# Shaping a minibinder for a PTS IIA subunit

The target is subunit IIA of a PTS sugar transporter from Bacillota. The site combines a largely hydrophobic helical face with neighbouring loops. Nothing here is measured in the laboratory: structures and binding outcomes are all computed.

Target sequence: MLSDYFTENSVNLDVPANSPEEAIECAGRILVKEHKVAKPYVESMIENYHKLGSYIVIAPNIAMPHAAPGDYVYTPCVSFVRLSSPICFNHPTNDPVRFVFAVGARTGLAHLSMLKDLSKFLMNSENIETLSEIHSNSEFISLLKKGGKENEGD

Starting binder, 64 residues: DNRFFYELIFNIAKILVVVFKKTGDPEYLERLEELVEELIDRTGGGISDSEKDEIRKELKKARR

The two are predicted to dock like this:
């Protein structure tokens, strides 16, 4: 479940970033503060953006900063940042970016698992609409848990 | 929107190929191919056969 990777401390809404590097740093610093990654992992994500460019802009308005799986990652993890103003990451068609999901994994298999869960979440258009409308970190957590609580009175 | 699903799946495939080439793990390759096909199926016909072919071409880069 994607919700297993998040607490209210994993989320910052309305973050004022002026560059892709600043946005990546903000999202990565969450993971450092949660003790999920070492500080050098944030530099690795920025270096990956510089080398690969817009590969990390995975869909319209959405960036997923990451670096190679490895020892800088203590546990599989993801953070969420909503930017207060969308910014360009130099992607020809998916710019501007408003939503940033920074990802860390120790192994390639953990990387796959997180990308699978994140992709399934993003493929639901109601989730994308709700990301623009939430006003608190607890609302974000509630959105993630909604999928695990979809019980209907039968 | 077909374009959103295509963009998401195509770029996920690109990322997975890059990670595979850095690690070289055959189990990772098998699993990434399964994942990408699951995402394609999950669109419920939301992407075209041409778009599916483009995604699969991107995956084939992992075998080079």
């Amino acid at each position: 479940m994607l919700s297993d990777y998040f607490t209210e401390n994993s989320v910052n809404l309305d973050v004022p970033a002026n560059s892709p590097e600043e946005a990546i740093e903000c999202a990565g610093r969450i993971l450092v503060k949660e003790h999920k990654v070492a500080k050098p992992y944030v530099e690795s994500m920025i270096e990956n953006y510089h080398k690969l460019g817009s590969y990390i802009v995975i869909a319209p308005n959405i960036a997923m900063p990451h670096a190679a799986p490895g020892d800088y990652v203590y546990t599989p993890c993801v953070s969420f940042v909503r930017l207060s103003s969308p910014i360009c990451f130099n992607h020809p068609t998916n710019d501007p970016v408003r939503f940033v999901f920074a990802v860390g994994a120790r192994t390639g298999l953990a990387h796959l698992s997180m990308l699978k869960d994140l992709s399934k979440f993003l493929m639901n258009s109601e989730n994308i609409e709700t990301l623009s409308e939430i006003h608190s970190n607890s609302e974000f957590i509630s959105l993630l848990k909604k999928g695990g609580k979809e019980n209907e009175g039968d | 929107d077909n374009r959103f699903f295509y963009e998401l799946i195509f770029n996920i495939a690109k990322i997975l190929v890059v990670v595979f080439k850095k690690t070289g793990d055959p189990e990772y390759l098998e699993r990434l191919e399964e994942l990408v096909e699951e995402l394609i199926d999950r669109t419920g016909g939301g992407i075209s056969d041409s778009e599916k072919d483009e995604i699969r071409k991107e995956l084939k880069k992992a075998r080079r």

Binder helix 1 runs along the target loop around Ile58, while helix 2 follows the target from Gly108 to Met123. Every swap is in the binder, and each mutant is compared with the parent, the best design so far.

## Helix 1 and the far end of helix 2

Problem: Ile12 grazes target Ile58, Leu115 and Ser119, and Thr43 grazes target Met123. True or false: with Ile12→Tyr/Thr43→Met, the binder no longer binds as well as the parent.

Solution: True, predicted binding is far weaker, and no reliable pose emerges. Both side chains grow, so crowding is plausible, though either could be responsible.

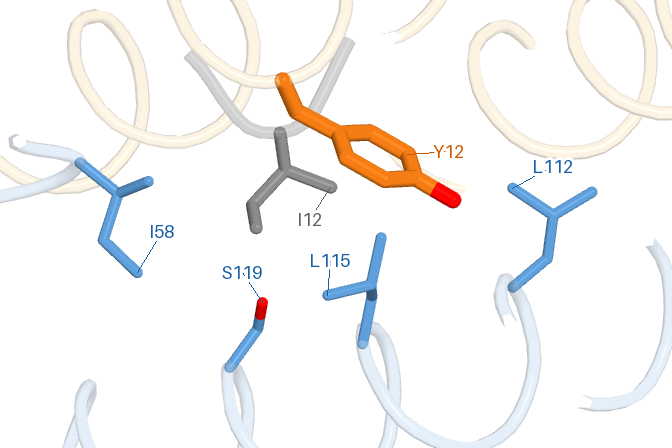
Ile12→Tyr near target Ile58, Leu115 and Ser119, with the old side chain gray, the new one orange and target residues blue. Dashes in these pictures mark polar contacts in a single prediction; only those that persist from model to model count as bonds in the text.

Problem: Val18 only brushes target Leu52 and Tyr55. Comment on whether Val18→Arg favours or disfavours binding.

Solution: It strongly favours predicted binding, and this mutant becomes the parent. Arg18 packs against Leu52, probably because its long hydrocarbon stem reaches where valine cannot. Elsewhere, binder Arg3 and Glu7 gain hydrogen bonds to target Thr93 and Asn94.

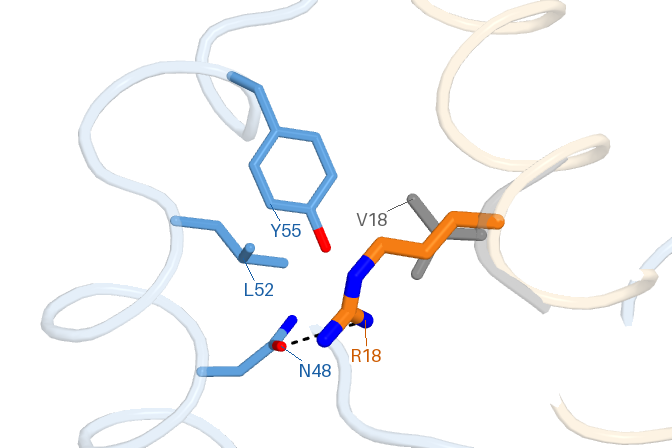
Val18→Arg with target Asn48, Leu52 and Tyr55.

Problem: Leu35 rests on target Leu112 and Lys116. Arg42 lies against target Met123 and the like-charged Lys120, and pairs with Asp154. Would Leu35→His/Arg42→Lys hurt the binder's grip?

Solution: Yes, it is predicted to weaken binding. His35 keeps Lys116 and hydrogen-bonds to target Ser119 but leaves Leu112, while Lys42 merely skims Met123. Binder Glu38 also loses its salt bridge to Lys120. One new hydrogen bond apparently cannot repay these losses.

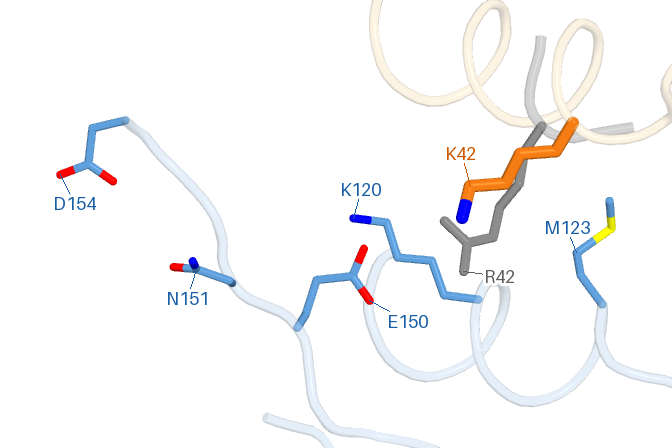
Arg42→Lys with target Lys120, Met123 and Asp154.

Problem: Glu7 touches target Pro60 and hydrogen-bonds to Asn94, while Ile15 packs against target Tyr55 and His66. True or false: Glu7→Met/Ile15→Ala binds less well than the parent.

Solution: True, and the predicted loss is large. Met7 makes only glancing contacts, and binder Arg3 lets go of target Thr93. Ala15 stays on Tyr55, adding a backbone hydrogen bond, but loses His66. Thinner packing may contribute, although the swaps are not separated.

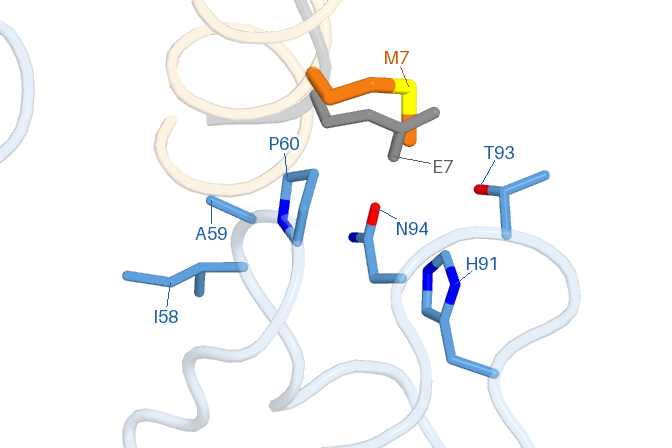
Glu7→Met with target Pro60, Thr93 and Asn94.

Problem: Arg42 meets target Lys120, Met123 and Asp154. Comment on how Arg42→Tyr alone affects binding.

Solution: Predicted binding is about the same, so the parent stays. Tyr42 still covers Lys120 and Met123, and hydrogen-bonds to target Asn151. Losing the salt bridge may be offset by that bond and by relief of the repulsion from Lys120.

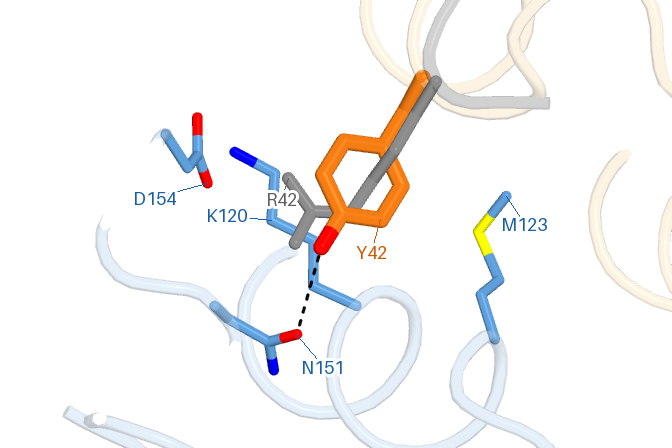
Arg42→Tyr with target Lys120, Met123, Asn151 and Asp154.

Problem: Leu8 makes a backbone hydrogen bond with target Ile58 and nestles among Ile58, Ala59, Ser119, Leu122 and Met123. Ile12 sits on target Leu115. Would Leu8→Ile/Ile12→Tyr hurt binding?

Solution: Yes, severely, in the prediction, which finds no convincing placement. Both mutants carrying Tyr12 fare this way, suggesting too little room for a ring, though isoleucine's branching could also disturb the fit at position 8.

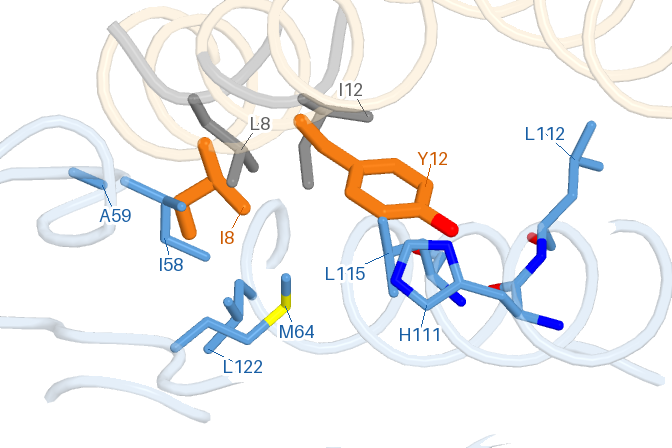
Leu8→Ile/Ile12→Tyr overlaid on the parent's pose, with target Ile58, Ala59, Leu115 and Leu122.

Problem: Asn11 lies against target Ile58 and hydrogen-bonds to its backbone. True or false: Asn11→Tyr loosens the binder's hold.

Solution: True, predicted binding drops sharply, and the pose becomes uncertain. This single swap isolates the position. A small amide can satisfy an exposed backbone group at close range, where a bulky ring probably cannot fit.

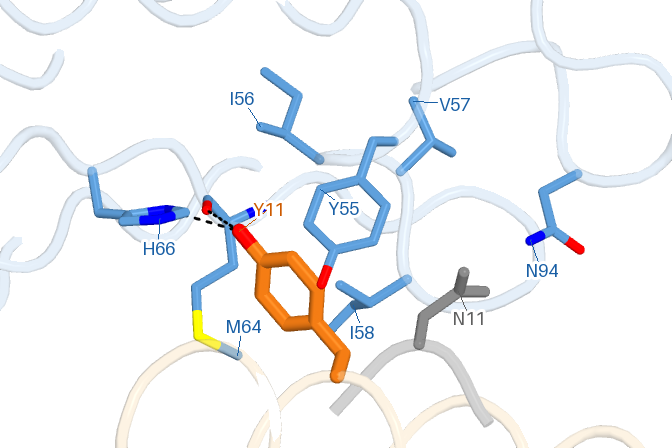
Asn11→Tyr with target Tyr55, Ile58, Met64 and His66.

## Helix 2 along the target's helical face

Problem: Tyr28 covers target Gly108, Leu109 and Leu112, and Leu32 just reaches Leu112. Comment on whether Tyr28→Leu/Leu32→Thr helps or hinders binding.

Solution: It helps predicted binding, and both swaps enter the parent. Leu28 and Thr32 have the same partners as before, so the contacts do not explain the gain. Smaller side chains may settle more easily against this leucine-rich patch.

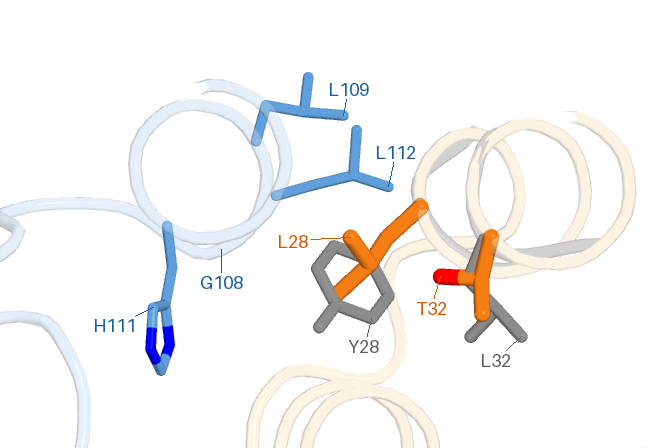
Tyr28→Leu/Leu32→Thr with target Gly108, Leu109 and Leu112.

Problem: Thr32 grazes target Leu112, and Glu38 forms salt bridges with target Lys116 and Lys120. Would Thr32→Arg/Glu38→Gln hurt the grip?

Solution: Yes, the model predicts a much weaker one. Arg32 packs on Leu112, but neutral Gln38 forfeits both bridges and only brushes Lys116. Binder Ile12 and Glu27 also slip off target Leu115 and Leu109. The missing charge is a likely contributor.

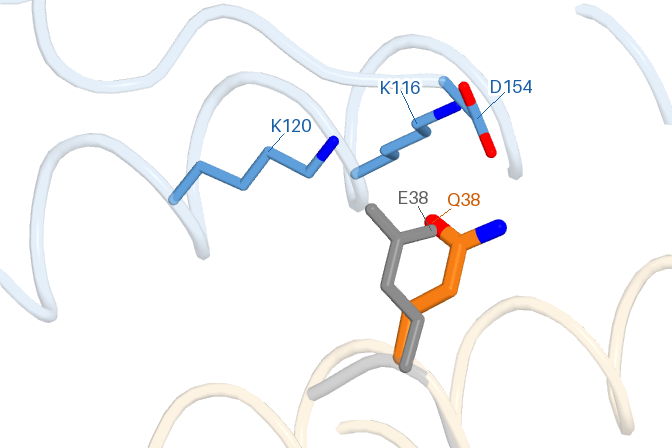
Glu38→Gln with target Lys116, Lys120 and Asp154.

## The start of helix 1 and the surrounding contacts

Problem: Arg3 hydrogen-bonds to target Thr93, and Phe4 sits among target Ala59, Pro60, Ile62, Leu122 and Ile128. True or false: Arg3→Glu/Phe4→Tyr falls short of the parent.

Solution: True, it is predicted to bind less well. Glu3 finds no lasting partner. Tyr4 hydrogen-bonds to the Leu122 backbone but loses Ile62 and Ile128, and binder Glu7 and Leu8 shed some packing. The added hydroxyl may keep the ring from seating in this hydrophobic pocket.

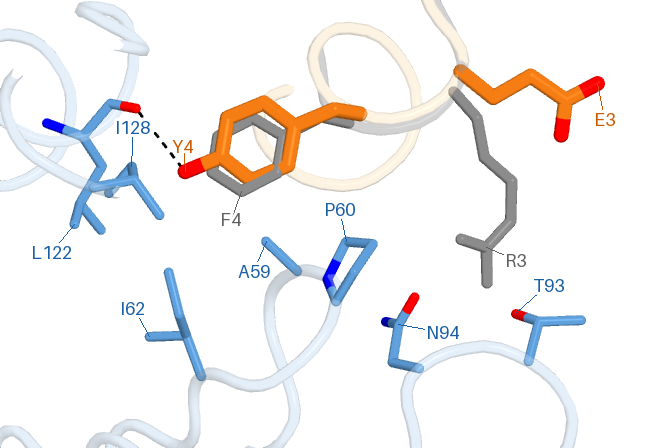
Arg3→Glu/Phe4→Tyr with target Ile62, Thr93, Leu122 and Ile128.

Problem: Asp25, in the binder's loop, skims target Leu109, while Glu38 bridges target Lys116 and Lys120. Comment on the effect of Asp25→Leu/Glu38→Arg.

Solution: It disfavours predicted binding. Leu25 makes no steady contact, and Arg38 puts a positive charge near Lys120. Both mutants that remove Glu38 lose ground, consistent with the lysines preferring an acidic partner.

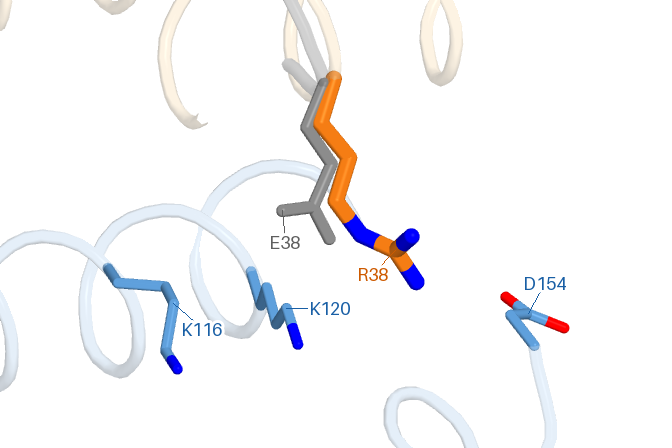
Glu38→Arg with target Lys116, Lys120 and Asp154.

Problem: Glu7 contacts target Pro60 and Asn94, and Glu27 leans on target Leu109. Would Glu7→Lys/Glu27→Ile weaken the hold?

Solution: No, predicted binding holds roughly steady, and the parent stays. Lys7 keeps Pro60 and Ile27 keeps Leu109. The Asn94 hydrogen bond disappears, as does the backbone bond from binder Leu8 to target Ile58, so neither seems indispensable.

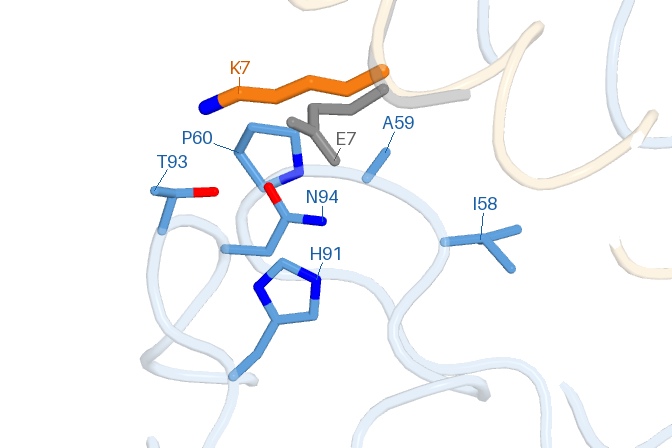
Glu7→Lys with target Pro60, Thr93 and Asn94.

Problem: Phe4 occupies the pocket around target Ile62 and Ile128, and Leu8 packs against target Ile58, Ser119, Leu122 and Met123. True or false: with Phe4→Tyr/Leu8→Lys, the binder no longer matches the parent.

Solution: True, it is predicted to be far worse, with no dependable pose. Tyr4 retains a pose when paired with Glu3, so suspicion falls on burying a lysine among hydrophobic residues.

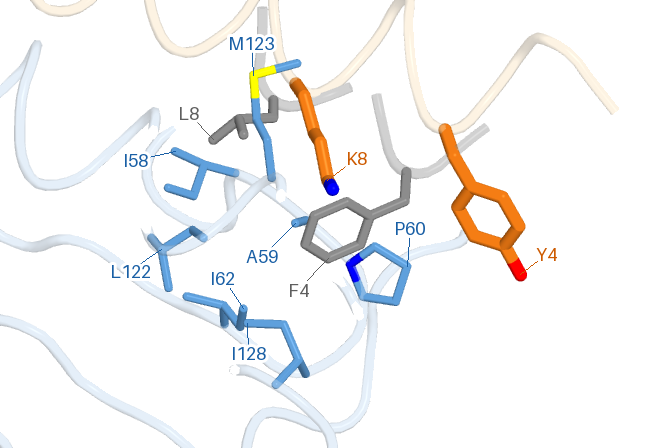
Phe4→Tyr/Leu8→Lys with target Ile58, Ile62, Leu122 and Met123.

Problem: Arg3 bonds to target Thr93, and Leu16 lies on target Leu112 and Leu115. Comment on whether Arg3→Ile/Leu16→Trp favours binding.

Solution: It strongly disfavours predicted binding, and the model cannot place the binder with confidence. Tryptophan may be too large for the space against the two leucines, though it is not tested alone.

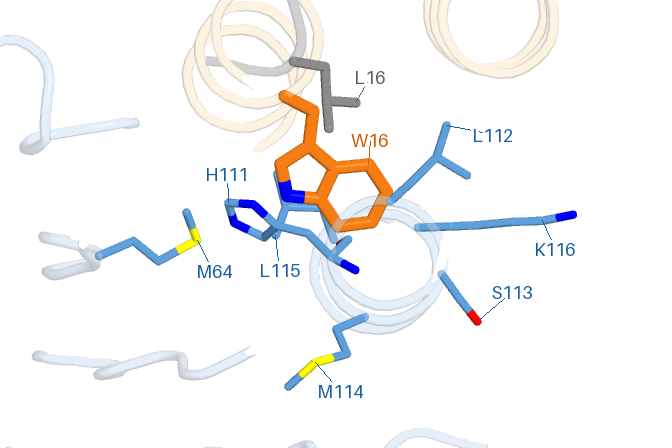
Leu16→Trp overlaid on the parent's pose, with target His111, Leu112 and Leu115.

Problem: Arg3 holds target Thr93, and Phe5 rests on target Met123. Would Arg3→Leu/Phe5→Pro hurt binding?

Solution: Yes, the expected loss is large. Leu3 now meets target Ser125, Pro5 has no stable contact, and binder Glu7 loses its packing on target Pro60 and Asn94. Proline lacks a backbone NH and may distort the start of the helix, besides uncovering Met123.

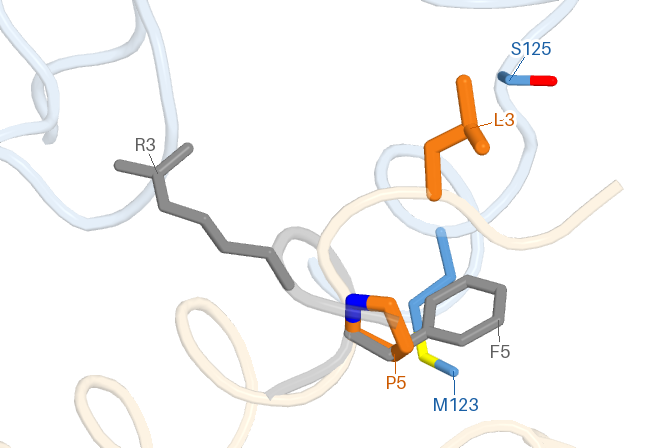
Arg3→Leu/Phe5→Pro with target Met123 and Ser125, the parent overlaid on the mutant's pose.

## Helix 2 and the rim of the site

Problem: Leu39 packs against target Ser119 and Met123. True or false: Leu39→Ser binds less well than the parent.

Solution: True, this swap alone greatly weakens predicted binding and leaves no trustworthy pose. A small polar serine probably opens a gap in the hydrophobic packing, and may also loosen the binder's own helices.

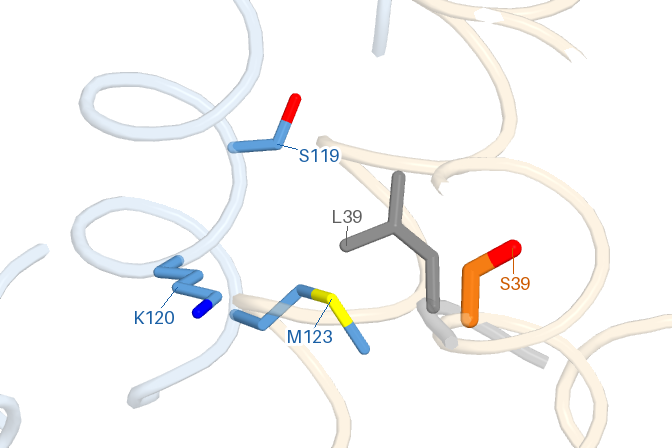
Leu39→Ser overlaid on the parent's pose, with target Ser119, Lys120 and Met123.

Problem: Arg3 hydrogen-bonds to the side chain and backbone of target Thr93, and Glu27 touches target Leu109. Comment on what Arg3→Ala/Glu27→Asp does to binding.

Solution: It makes little predicted difference, and the parent stays. Ala3 has no persistent contact, and Asp27 only grazes Leu109. The Thr93 bonds therefore look dispensable, so earlier losses involving position 3 probably stem from the accompanying swaps or the particular replacements.

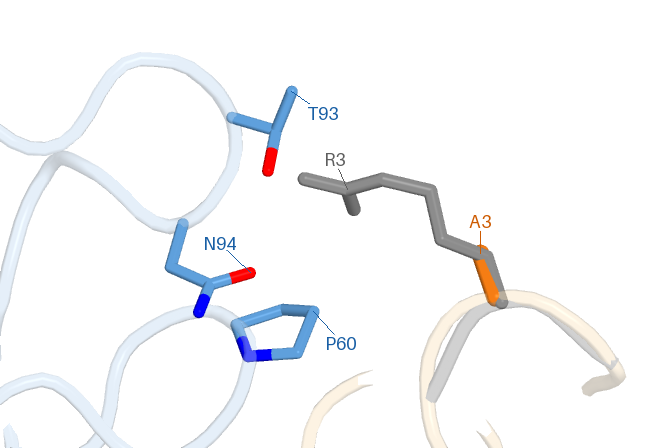
Arg3→Ala with target Pro60, Thr93 and Asn94.

Problem: Leu35 packs on target Leu112 and Lys116, while Thr43 brushes target Met123. Would Leu35→Val/Thr43→Ala hurt the grip?

Solution: No, it is predicted to improve it, and this mutant becomes the parent. Both positions keep their partners, and binder Glu27 even leaves target Leu109, so the contacts offer no clear explanation. Smaller nonpolar side chains may let helix 2 sit more comfortably.

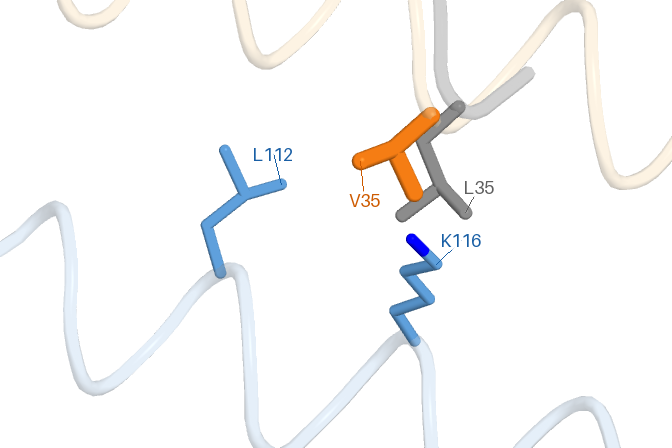
Leu35→Val with target Leu112 and Lys116.

Problem: Val35 touches target Leu112 and Lys116. Arg42 packs on target Lys120 and Met123, hydrogen-bonds to Asn151 and pairs with Asp154. True or false: Val35→Gln/Arg42→Asp binds less well than the parent.

Solution: True, predicted binding falls steeply. Gln35 keeps its partners but brings a polar group beside Leu112. Asp42 gains a salt bridge to Lys120 while giving up the packing and both other polar links. Matching one charge apparently cannot make up for these changes.

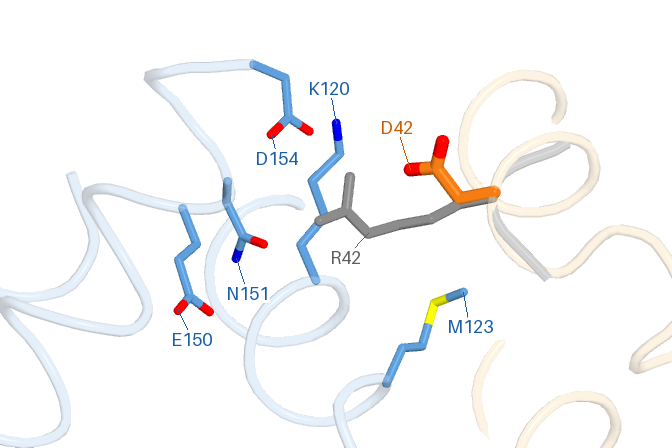
Arg42→Asp with target Lys120, Met123, Asn151 and Asp154.

## The whole interface

The best design carries Val18→Arg/Tyr28→Leu/Leu32→Thr/Leu35→Val/Thr43→Ala. It is predicted to bind far better than the starting binder, with a confidently modelled interface.

Final sequence: DNRFFYELIFNIAKILVRVFKKTGDPELLERTEEVVEELIDRAGGGISDSEKDEIRKELKKARR

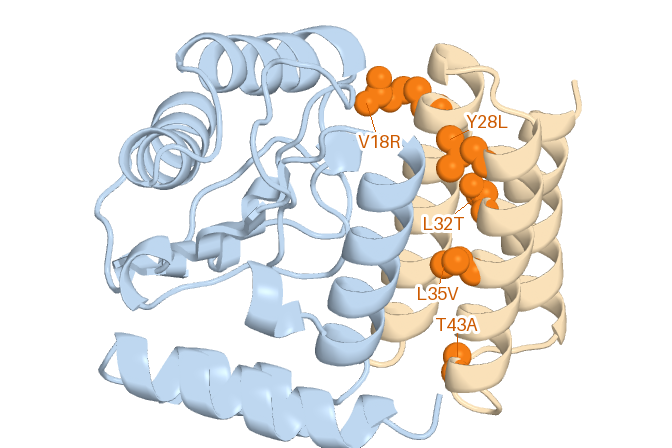
The final complex, with the target pale blue, the binder pale orange and side chains that differ from the start as orange spheres.

The predictions favour a closely fitted hydrophobic core. Binder Phe4 fills the pocket by target Ile62 and Ile128, Leu8 lies between Ile58 and Leu122, and Phe5 and Leu39 meet Met123 and Ser119, respectively. Ile12, Ile15 and Leu16 extend that packing toward target His66, Leu112 and Leu115. On helix 2, they favour modest side chains: Leu28, Thr32, Val35 and Ala43, each tested only as part of a pair.

Around this core, they favour a small amide at binder position 11 for the target Ile58 backbone, and an acid at 38 for Lys116 and Lys120. Arginine at 18 reaches target Leu52 and, in the final model, hydrogen-bonds to Asn48. Position 42 accepts arginine or tyrosine, both of which cover Lys120 and Met123. Positions 3, 7 and 27 tolerate some change.

The clearest things to avoid, each shown by a single swap, are tyrosine at 11 and serine at 39. Paired swaps also argue against large rings at 12 and 16, proline at 5, polar groups at 4, 8 and 35, and loss of the negative charge at 38.